User: The target is the RelE toxin of the RelEB toxin-antitoxin system from Alphaproteobacteria: MVERLVTVVETAQFLRRAKAVGLADAERAELVTALASDPAAGVPLGGGLYKMRFGRPGGGKSGGWRVLHFYRRQDLPVFLLSVFGKNEKANISTAERAALISLCDLIAEAYGRRA

The starting nanobody, numbered sequentially along its chain, is: QVQLQESGGGLVQAGGSLRLSCAASGRDSNFAAMGWFRQAPGKEREFVAAVTWSGGYKYYADSVKGRFTISRDNAKNTVFLQMNSLKPEDTAVYYCAGRKLVVGGGSYTSEGYWGKGTQVTVSS

This is the structural model for those sequences.
């Protein structure tokens, strides 16, 4: 069986959050590589949303960041949606979860639609 | 009954700008996400941009990043697409789309709604 690497897309929100929490370019590249190989990493939240821990090498016992991403199928990109620092609550509201699932459904429709 | 109505399409020269609008109307016309797709003749419909109601999450297709900006006025149930630096390749019918989340039995699904489309033609 040959496993295909999944395309990973960094959303504008994720990039703003990465800057805010100090997730630098090197750590972003490592995160992208990890998700391309293991897109279902972390805890599923429903609707294709996942929350995973991502830490720096040698970053201590509690790790570094919590990452929110979307993954549904191998033929769709993984979307990096947001990131939280270790001292932040990685919570999203019910309305925000609904909005993110709906956004991802819109995007997925473009990739899954054939004439 | 929910309806989506696009406006703002037209003919423009390459390098020009257009602003599309999509108004949602009818009962239960609050969408968790709204966005734009486009379809050129003989081609598959492609995603352009989308924005969420809550949290302000935006996503753009690579072909339009840096040139198009999506925004939403939740009070007016309207989404906008500001299209700058237009290219002949942007010529298409642009469709507004919206999705509402349906939650039941521990599952999350969404229902999609489409406008009738507005023509954008970019001449060289």
């Amino acid at each position: 069986m040959v496993e295909r690497l999944v395309t990973v897309v960094e959303t504008a929100q994720f990039l703003r959050r990465a800057k805010a929490v100090g997730l630098a370019d090197a750590e972003r590249a490592e995160l992208v590589t990890a998700l391309a190989s293991d897109p279902a990493a972390g805890v599923p939240l429903g609707g294709g949303l996942y929350k995973m821990r991502f830490g720096r090498p040698g970053g201590g016992k509690s790790g570094g960041w919590r990452v929110l991403h979307f993954y549904r199928r191998q033929d769709l990109p993984v979307f990096l949606l947001s990131v939280f620092g270790k001292n932040e609550k990685a919570n999203i509201s019910t309305a925000e979860r609904a909005a993110l699932i709906s956004l991802c459904d819109l995007i997925a429709e473009a990739y899954g639609r054939r004439a | 009954q929910v309806q989506l109505q696009e406006s703002g399409g037209g003919l423009v020269q390459a390098g020009g700008s257009l602003r599309l609008s999509c108004a949602a109307s009818g009962r239960d016309s609050n969408f968790a996400a709204m966005g734009w797709f486009r379809q050129a003749p003989g081609k598959e419909r492609e995603f352009v941009a989308a924005v969420t109601w809550s949290g302000g999450y935006k996503y753009y297709a690579d072909s339009v990043k840096g040139r198009f900006t999506i925004s939403r006025d939740n009070a007016k149930n309207t989404v906008f697409l500001q299209m700058n630096s237009l290219k002949p390749e942007d010529t298409a019918v642009y469709y507004c789309a919206g999705r509402k989340l349906v939650v039941g039995g521990g599952s999350y699904t969404s229902e999609g709604y489409w406008g009738k489309g507005t023509q954008v033609t970019v001449s060289s």

Expert: The structures and outcomes that follow all come from computation, and none has been checked by experiment.

User: Would G55E, R99A, L101F and S110R together tighten or loosen the nanobody's grip?

Expert: Loosen it greatly, by prediction. Binder R99 originally lies against target D105 and L106 and forms a salt bridge with E109, while binder S110 hydrogen bonds to D105. Alanine cannot keep that bridge, and arginine may crowd the serine's spot. The mutant cannot be placed reliably, however, and no single swap can be blamed. The starting sequence remains the working design.

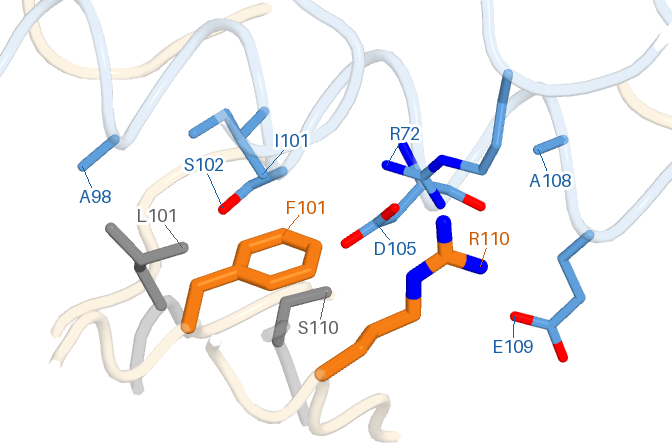
S110R and L101F are laid onto the earlier pose near target I101 and D105, with old side chains gray, new ones orange and target residues blue. Each close-up shows one of several predicted models, with close polar atoms joined by dashes; the discussion ignores those that don't recur across predictions.

User: What is the net effect of A50S with Y57N, both in CDR2?

Expert: A predicted net loss, so neither is kept. Binder Y57 rests against target Q13 and L100, and binder A50 grazes target L103 and L106. Smaller or more polar replacements probably suit these leucines less well, though the mutant's position is too uncertain to tell.

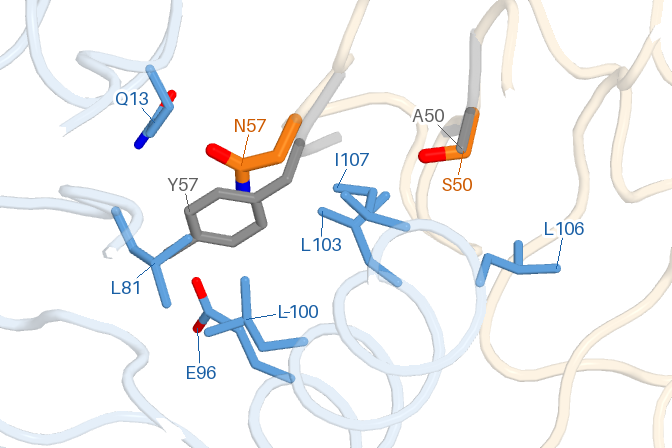
Y57N and A50S are overlaid on the earlier pose beside target Q13, L100, L103 and L106.

User: Does binding rise after L101V and S107H in CDR3?

Expert: No, it is predicted to stay about flat. Binder L101 touches target A98 and I101, whereas the shorter valine reaches only A98, apparently at little cost. Binder position 107 makes no lasting contact either way. The working design is unchanged.

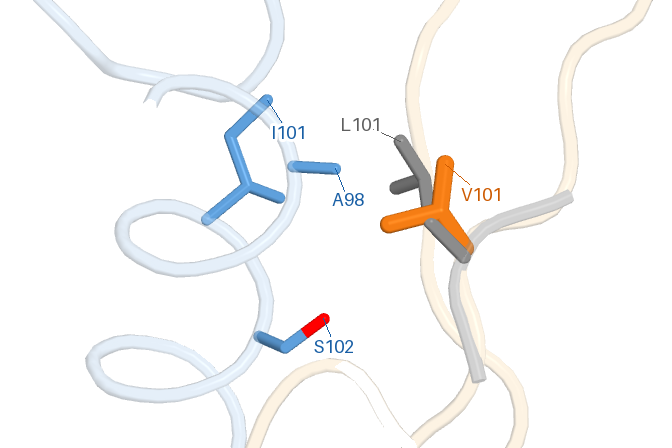
L101V is shown with target A98, I101 and S102.

User: Would G55S, Y57Q, L101Y and Y108Q strengthen or weaken the hold?

Expert: Weaken it, the predictions say, and all are dropped. The glutamines replace binder rings that cover target L100 and I101, while a bulky tyrosine arrives beside target A98. Lost nonpolar contact is a plausible cause, but the mutant has no dependable placement to confirm it.

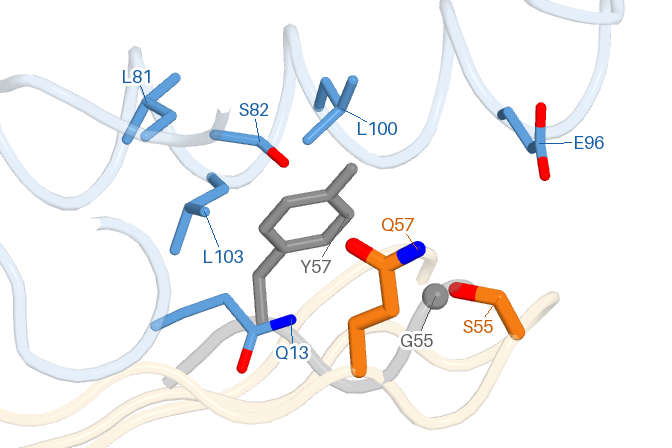
Y57Q and G55S appear near target Q13, E96 and L100.

User: What do S54D, Y57N, Y59I and R99I do to binding overall?

Expert: A net loss is expected, so the working design stands. Binder Y59 spans target V9, T11, F79 and I107, a mostly hydrophobic patch that isoleucine may cover less fully. The binder also gives up the Y57 ring and the R99 salt bridge, and puts an acid at 54, next to target E96. With the binding geometry unresolved, any of these could matter.

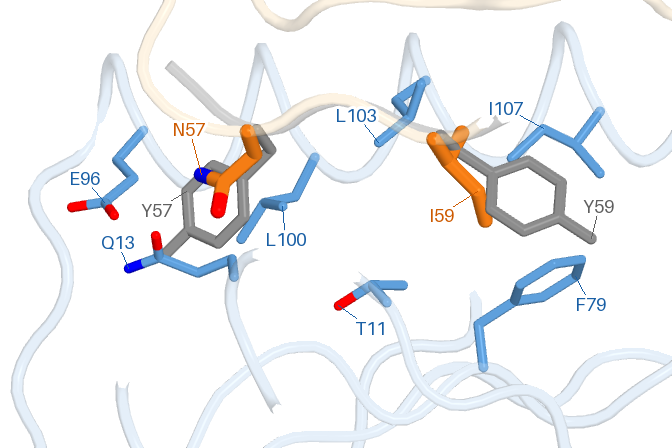
Y59I and Y57N are superimposed on the earlier pose near target Q13, F79, L100 and I107.

User: Does binding go up with G55Y, G56S, Y57D and K100M?

Expert: No, it is predicted to fall, and these swaps are set aside. Binder G55, G56 and K100 only brush the target, so Y57 has the most contact to lose. Aspartate there would bring a charge against target L100, though that is an inference, since the mutant settles into no clear arrangement.

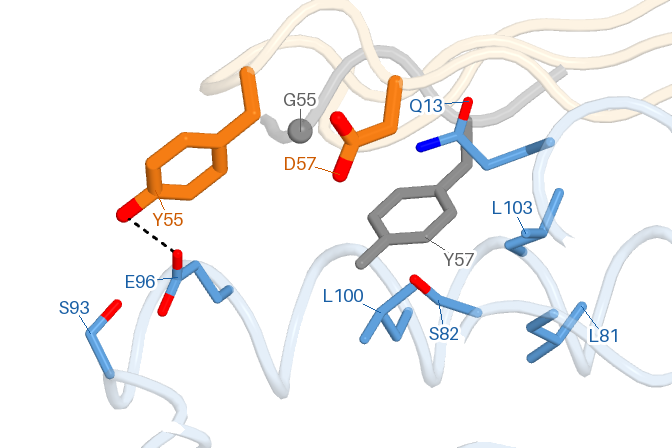
Y57D and G55Y are drawn with target Q13, E96 and L100.

User: Would L101M alone tighten or loosen the grip?

Expert: Tighten it, according to the model, and this becomes the working design. Leucine meets target A98 and I101, while methionine here meets just A98. Its flexible, unbranched chain may fit more easily against the helix, but the contacts do not explain the gain.

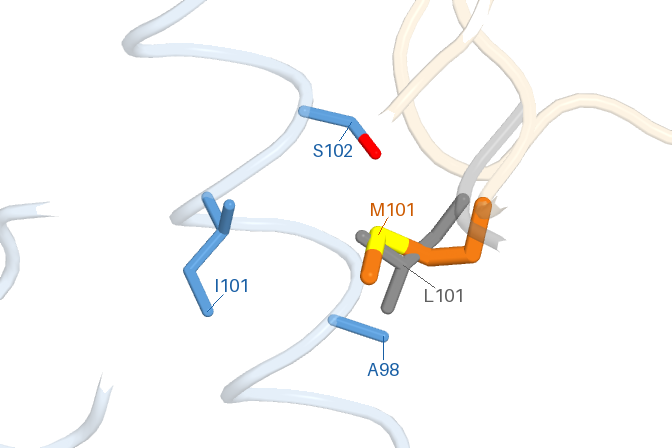
L101M sits beside target A98, I101 and S102.

User: What is the net effect of Y108L in CDR3?

Expert: No clear net effect is predicted, so the tyrosine stays. Leucine keeps its contacts with target G46 and I101 but misses R97. Meanwhile, binder M101 touches target I101, and binder S110 adds contact with target S102 and a backbone hydrogen bond to D105. An aromatic ring seems dispensable here.

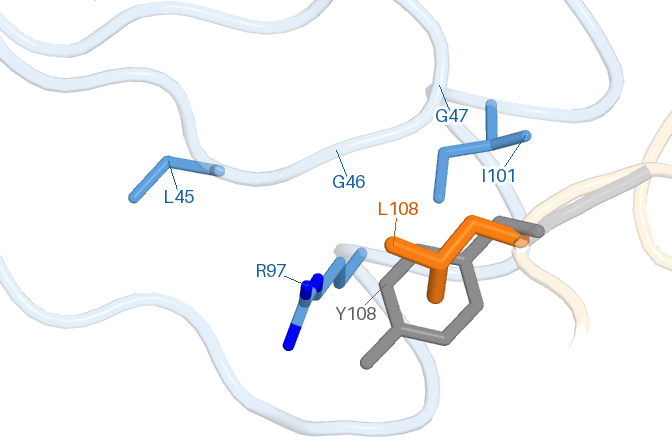
Y108L is shown among target G46, R97 and I101.

User: Does binding rise after A32N in CDR1 and G106L in CDR3?

Expert: No, modelled binding stays about level, and neither is adopted. Asparagine settles against target A98, which alanine only skims, while binder position 106 stays clear of the target. Small gains at binder M101 and S110 come with Y108 leaving target R97, and may cancel out.

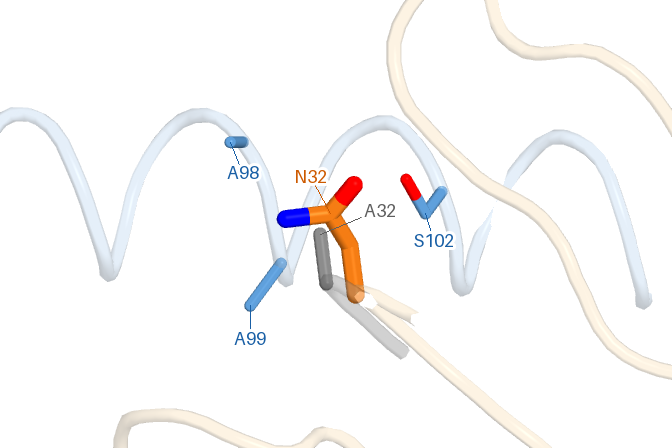
A32N is drawn near target A98, A99 and S102.

User: Would S110G firm up or loosen the hold?

Expert: Loosen it, in the prediction, so the serine is retained. Binder S110 hydrogen bonds to target D105, whereas glycine makes no stable contact and may leave the loop floppier. Binder Y108 also loses target R97. A new salt bridge from binder R99 to target D105 apparently fails to compensate.

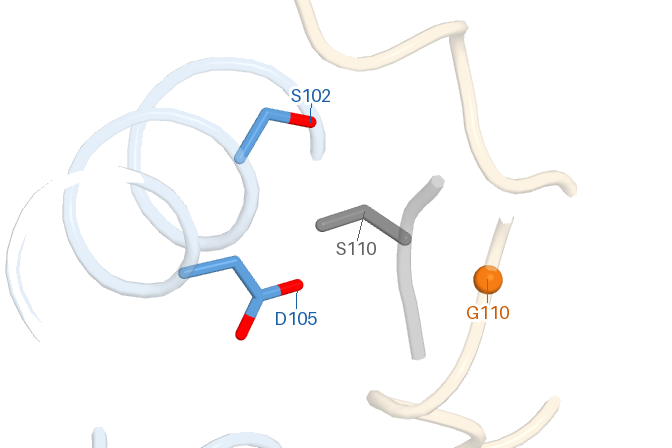
S110G appears next to target S102 and D105.

User: What is the overall effect of A32R with G56E?

Expert: A predicted net gain, and both enter the working design. Binder R32 lies against target A98 and A99, probably using its long hydrocarbon stem. Binder E56 hydrogen bonds to target Q13, beyond glycine's reach, despite the like charge of target E96 nearby. Binder S110 gains target S102 while S54 loses A95. Either swap, or both, could supply the benefit.

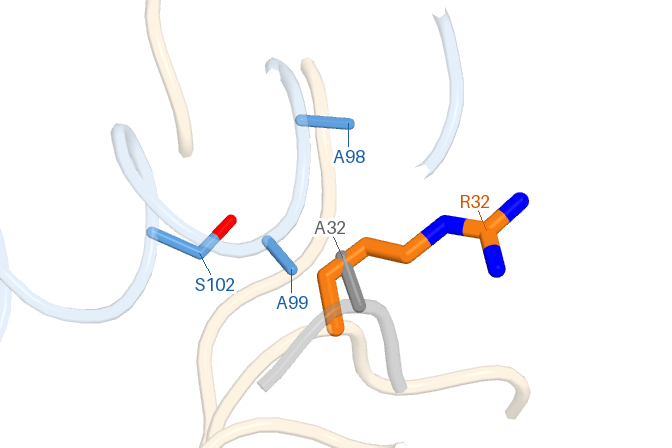
A32R is shown alongside target A98, A99 and S102.

User: Does binding increase with Y57R and R99G?

Expert: No, it is predicted to drop sharply, and both are discarded. In the working design, binder Y57 covers target Q13, L81 and L100, while binder R99 runs along target S102, D105 and L106 to pair with E109. The mutant has no trustworthy fit, plausibly because it disturbs two anchors at once.

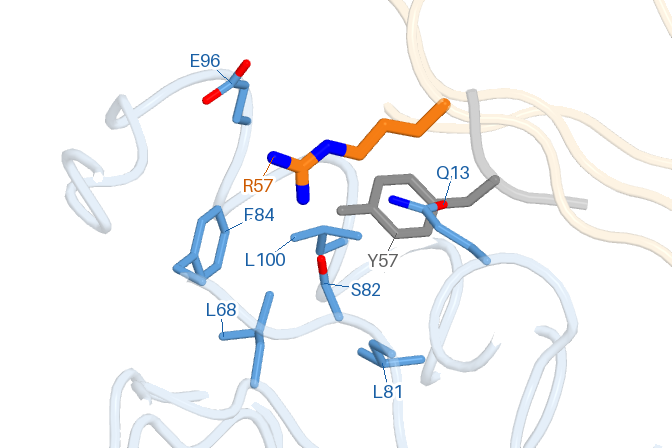
Y57R is drawn among target Q13, L81 and L100.

User: Would M101A and G112D in CDR3 tighten or loosen the grip?

Expert: Tighten it, as modelled, and the working design takes both. Binder A101 touches target A98 and I101, as methionine now does, and adds contact and a backbone hydrogen bond with S102. Binder V103 reaches target R97 and A98, suggesting that the smaller side chain lets the loop sit closer, although a few contacts elsewhere lapse. Binder D112 lands near the like-charged target E109, and its contribution cannot be separated.

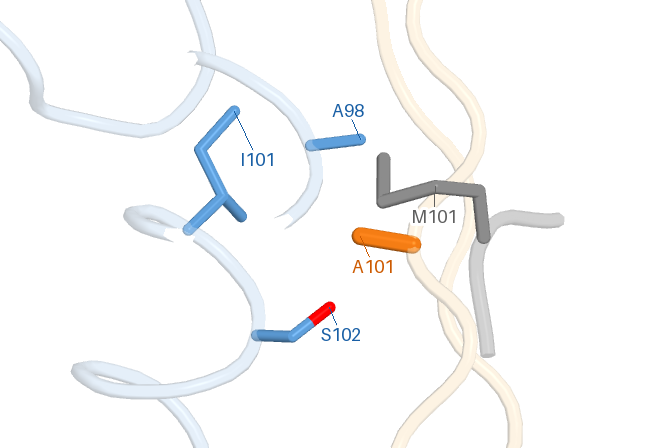
M101A sits against target A98, I101 and S102.

User: What is the net effect of A33F in CDR1?

Expert: A large predicted loss, so the alanine stays. Binder A33 tucks against target S102 and L103, and with phenylalanine no convincing complex emerges. This lone swap suggests that there is no room for a ring against the helix.

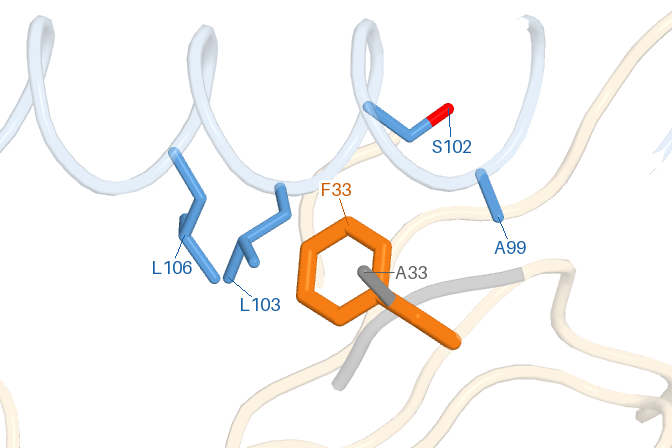
A33F is shown beside target A99, S102, L103 and L106.

User: Does binding rise after G106L, Y108V, S110L and E111S in CDR3?

Expert: Yes, it is predicted to rise, and all four join the working design. Binder L106 reaches target L45 and G46. Binder V108 forgoes tyrosine's hydrogen bond to target R72 but covers G46, G47 and I101. Binder L110 trades serine's hydrogen bond for packing against target I101, D105 and R114, while binder S111 makes no lasting contact. The backbone of binder G105 also bonds to target R97.

Broader nonpolar coverage may explain the gain, but the credit is shared. G106L made no contact in its earlier mutant, so its fit seems to depend on the surrounding loop.

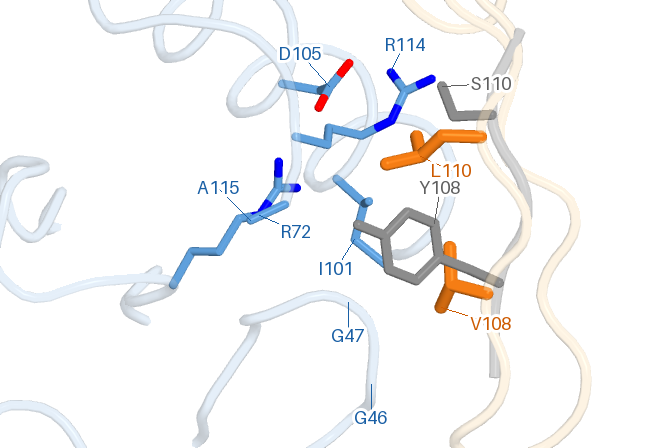
Y108V and S110L appear with target G46, G47, I101, D105 and R114.

User: Would A50R and E56H in CDR2 strengthen or weaken the grip?

Expert: Weaken it greatly, by prediction, so neither is carried forward. Binder A50 now sits against target L106, a hydrophobic spot where a long, charged arginine probably fits badly. Histidine also replaces the glutamate that bonds to target Q13. The mutant's placement is uncertain, and the two effects cannot be separated.

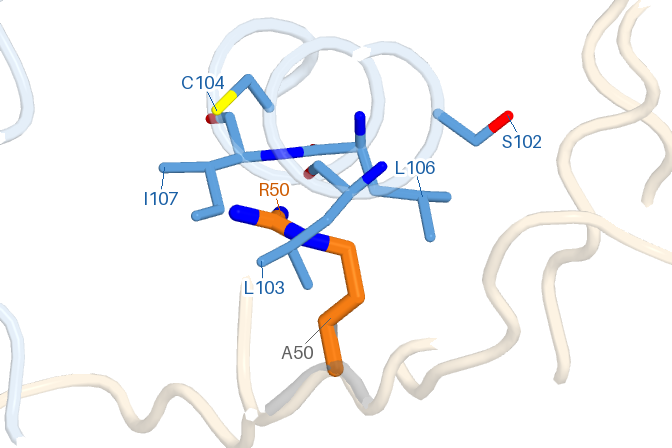
A50R is laid onto the earlier pose near target L103, L106 and I107.

User: Which design comes out best overall?

Expert: The one carrying A32R, G56E, M101A (by way of L101M), G106L, Y108V, S110L, E111S and G112D. It is predicted to bind far better than the start, with a confidently modelled interface.

Its sequence is: QVQLQESGGGLVQAGGSLRLSCAASGRDSNFRAMGWFRQAPGKEREFVAAVTWSGEYKYYADSVKGRFTISRDNAKNTVFLQMNSLKPEDTAVYYCAGRKAVVGGLSVTLSDYWGKGTQVTVSS

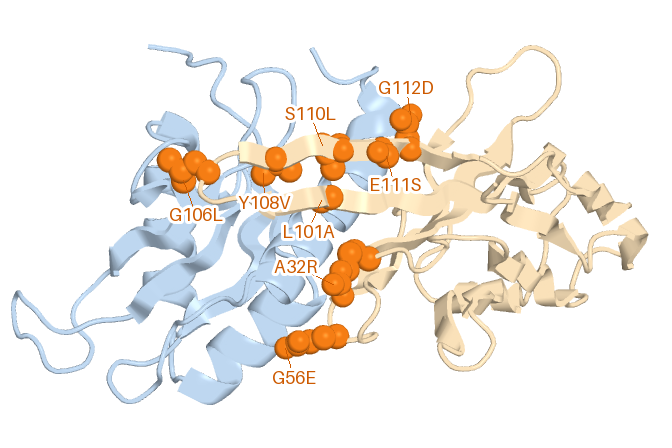
The whole final complex shows the target in pale blue and the binder in pale orange, with side chains that differ from the start as orange spheres.

User: What does this target want from a binder?

Expert: The predictions favor close, largely nonpolar packing along the target helix from T94 to A110. Small binder side chains suit the tight spots: A33 against target S102 and L103, A50 against L106, and A101 against A98 and I101. Binder F37 and F47 add aromatic cover around target L106, and R32 lies along target A95, A98 and A99. Aliphatic binder residues at 106, 108 and 110 extend the interface over target L45 to G47 and I101.

They also favor keeping binder Y57 over target Q13, L81 and L100, and Y59 over V9, F79 and I107. For polar contacts, binder R45 and R99 pair with target E109, R99 also with D105, and binder D112 with target R114, while binder E56 hydrogen bonds to target Q13. Every mutant replacing binder Y57, Y59 or R99 fares worse in prediction, though always alongside other swaps.

The clearest things to avoid are a bulky ring at binder position 33 and glycine at 110. Less certainly, the predictions argue against a large charged residue at 50, polar or charged substitutes for Y57, and losing the positive charge at 99.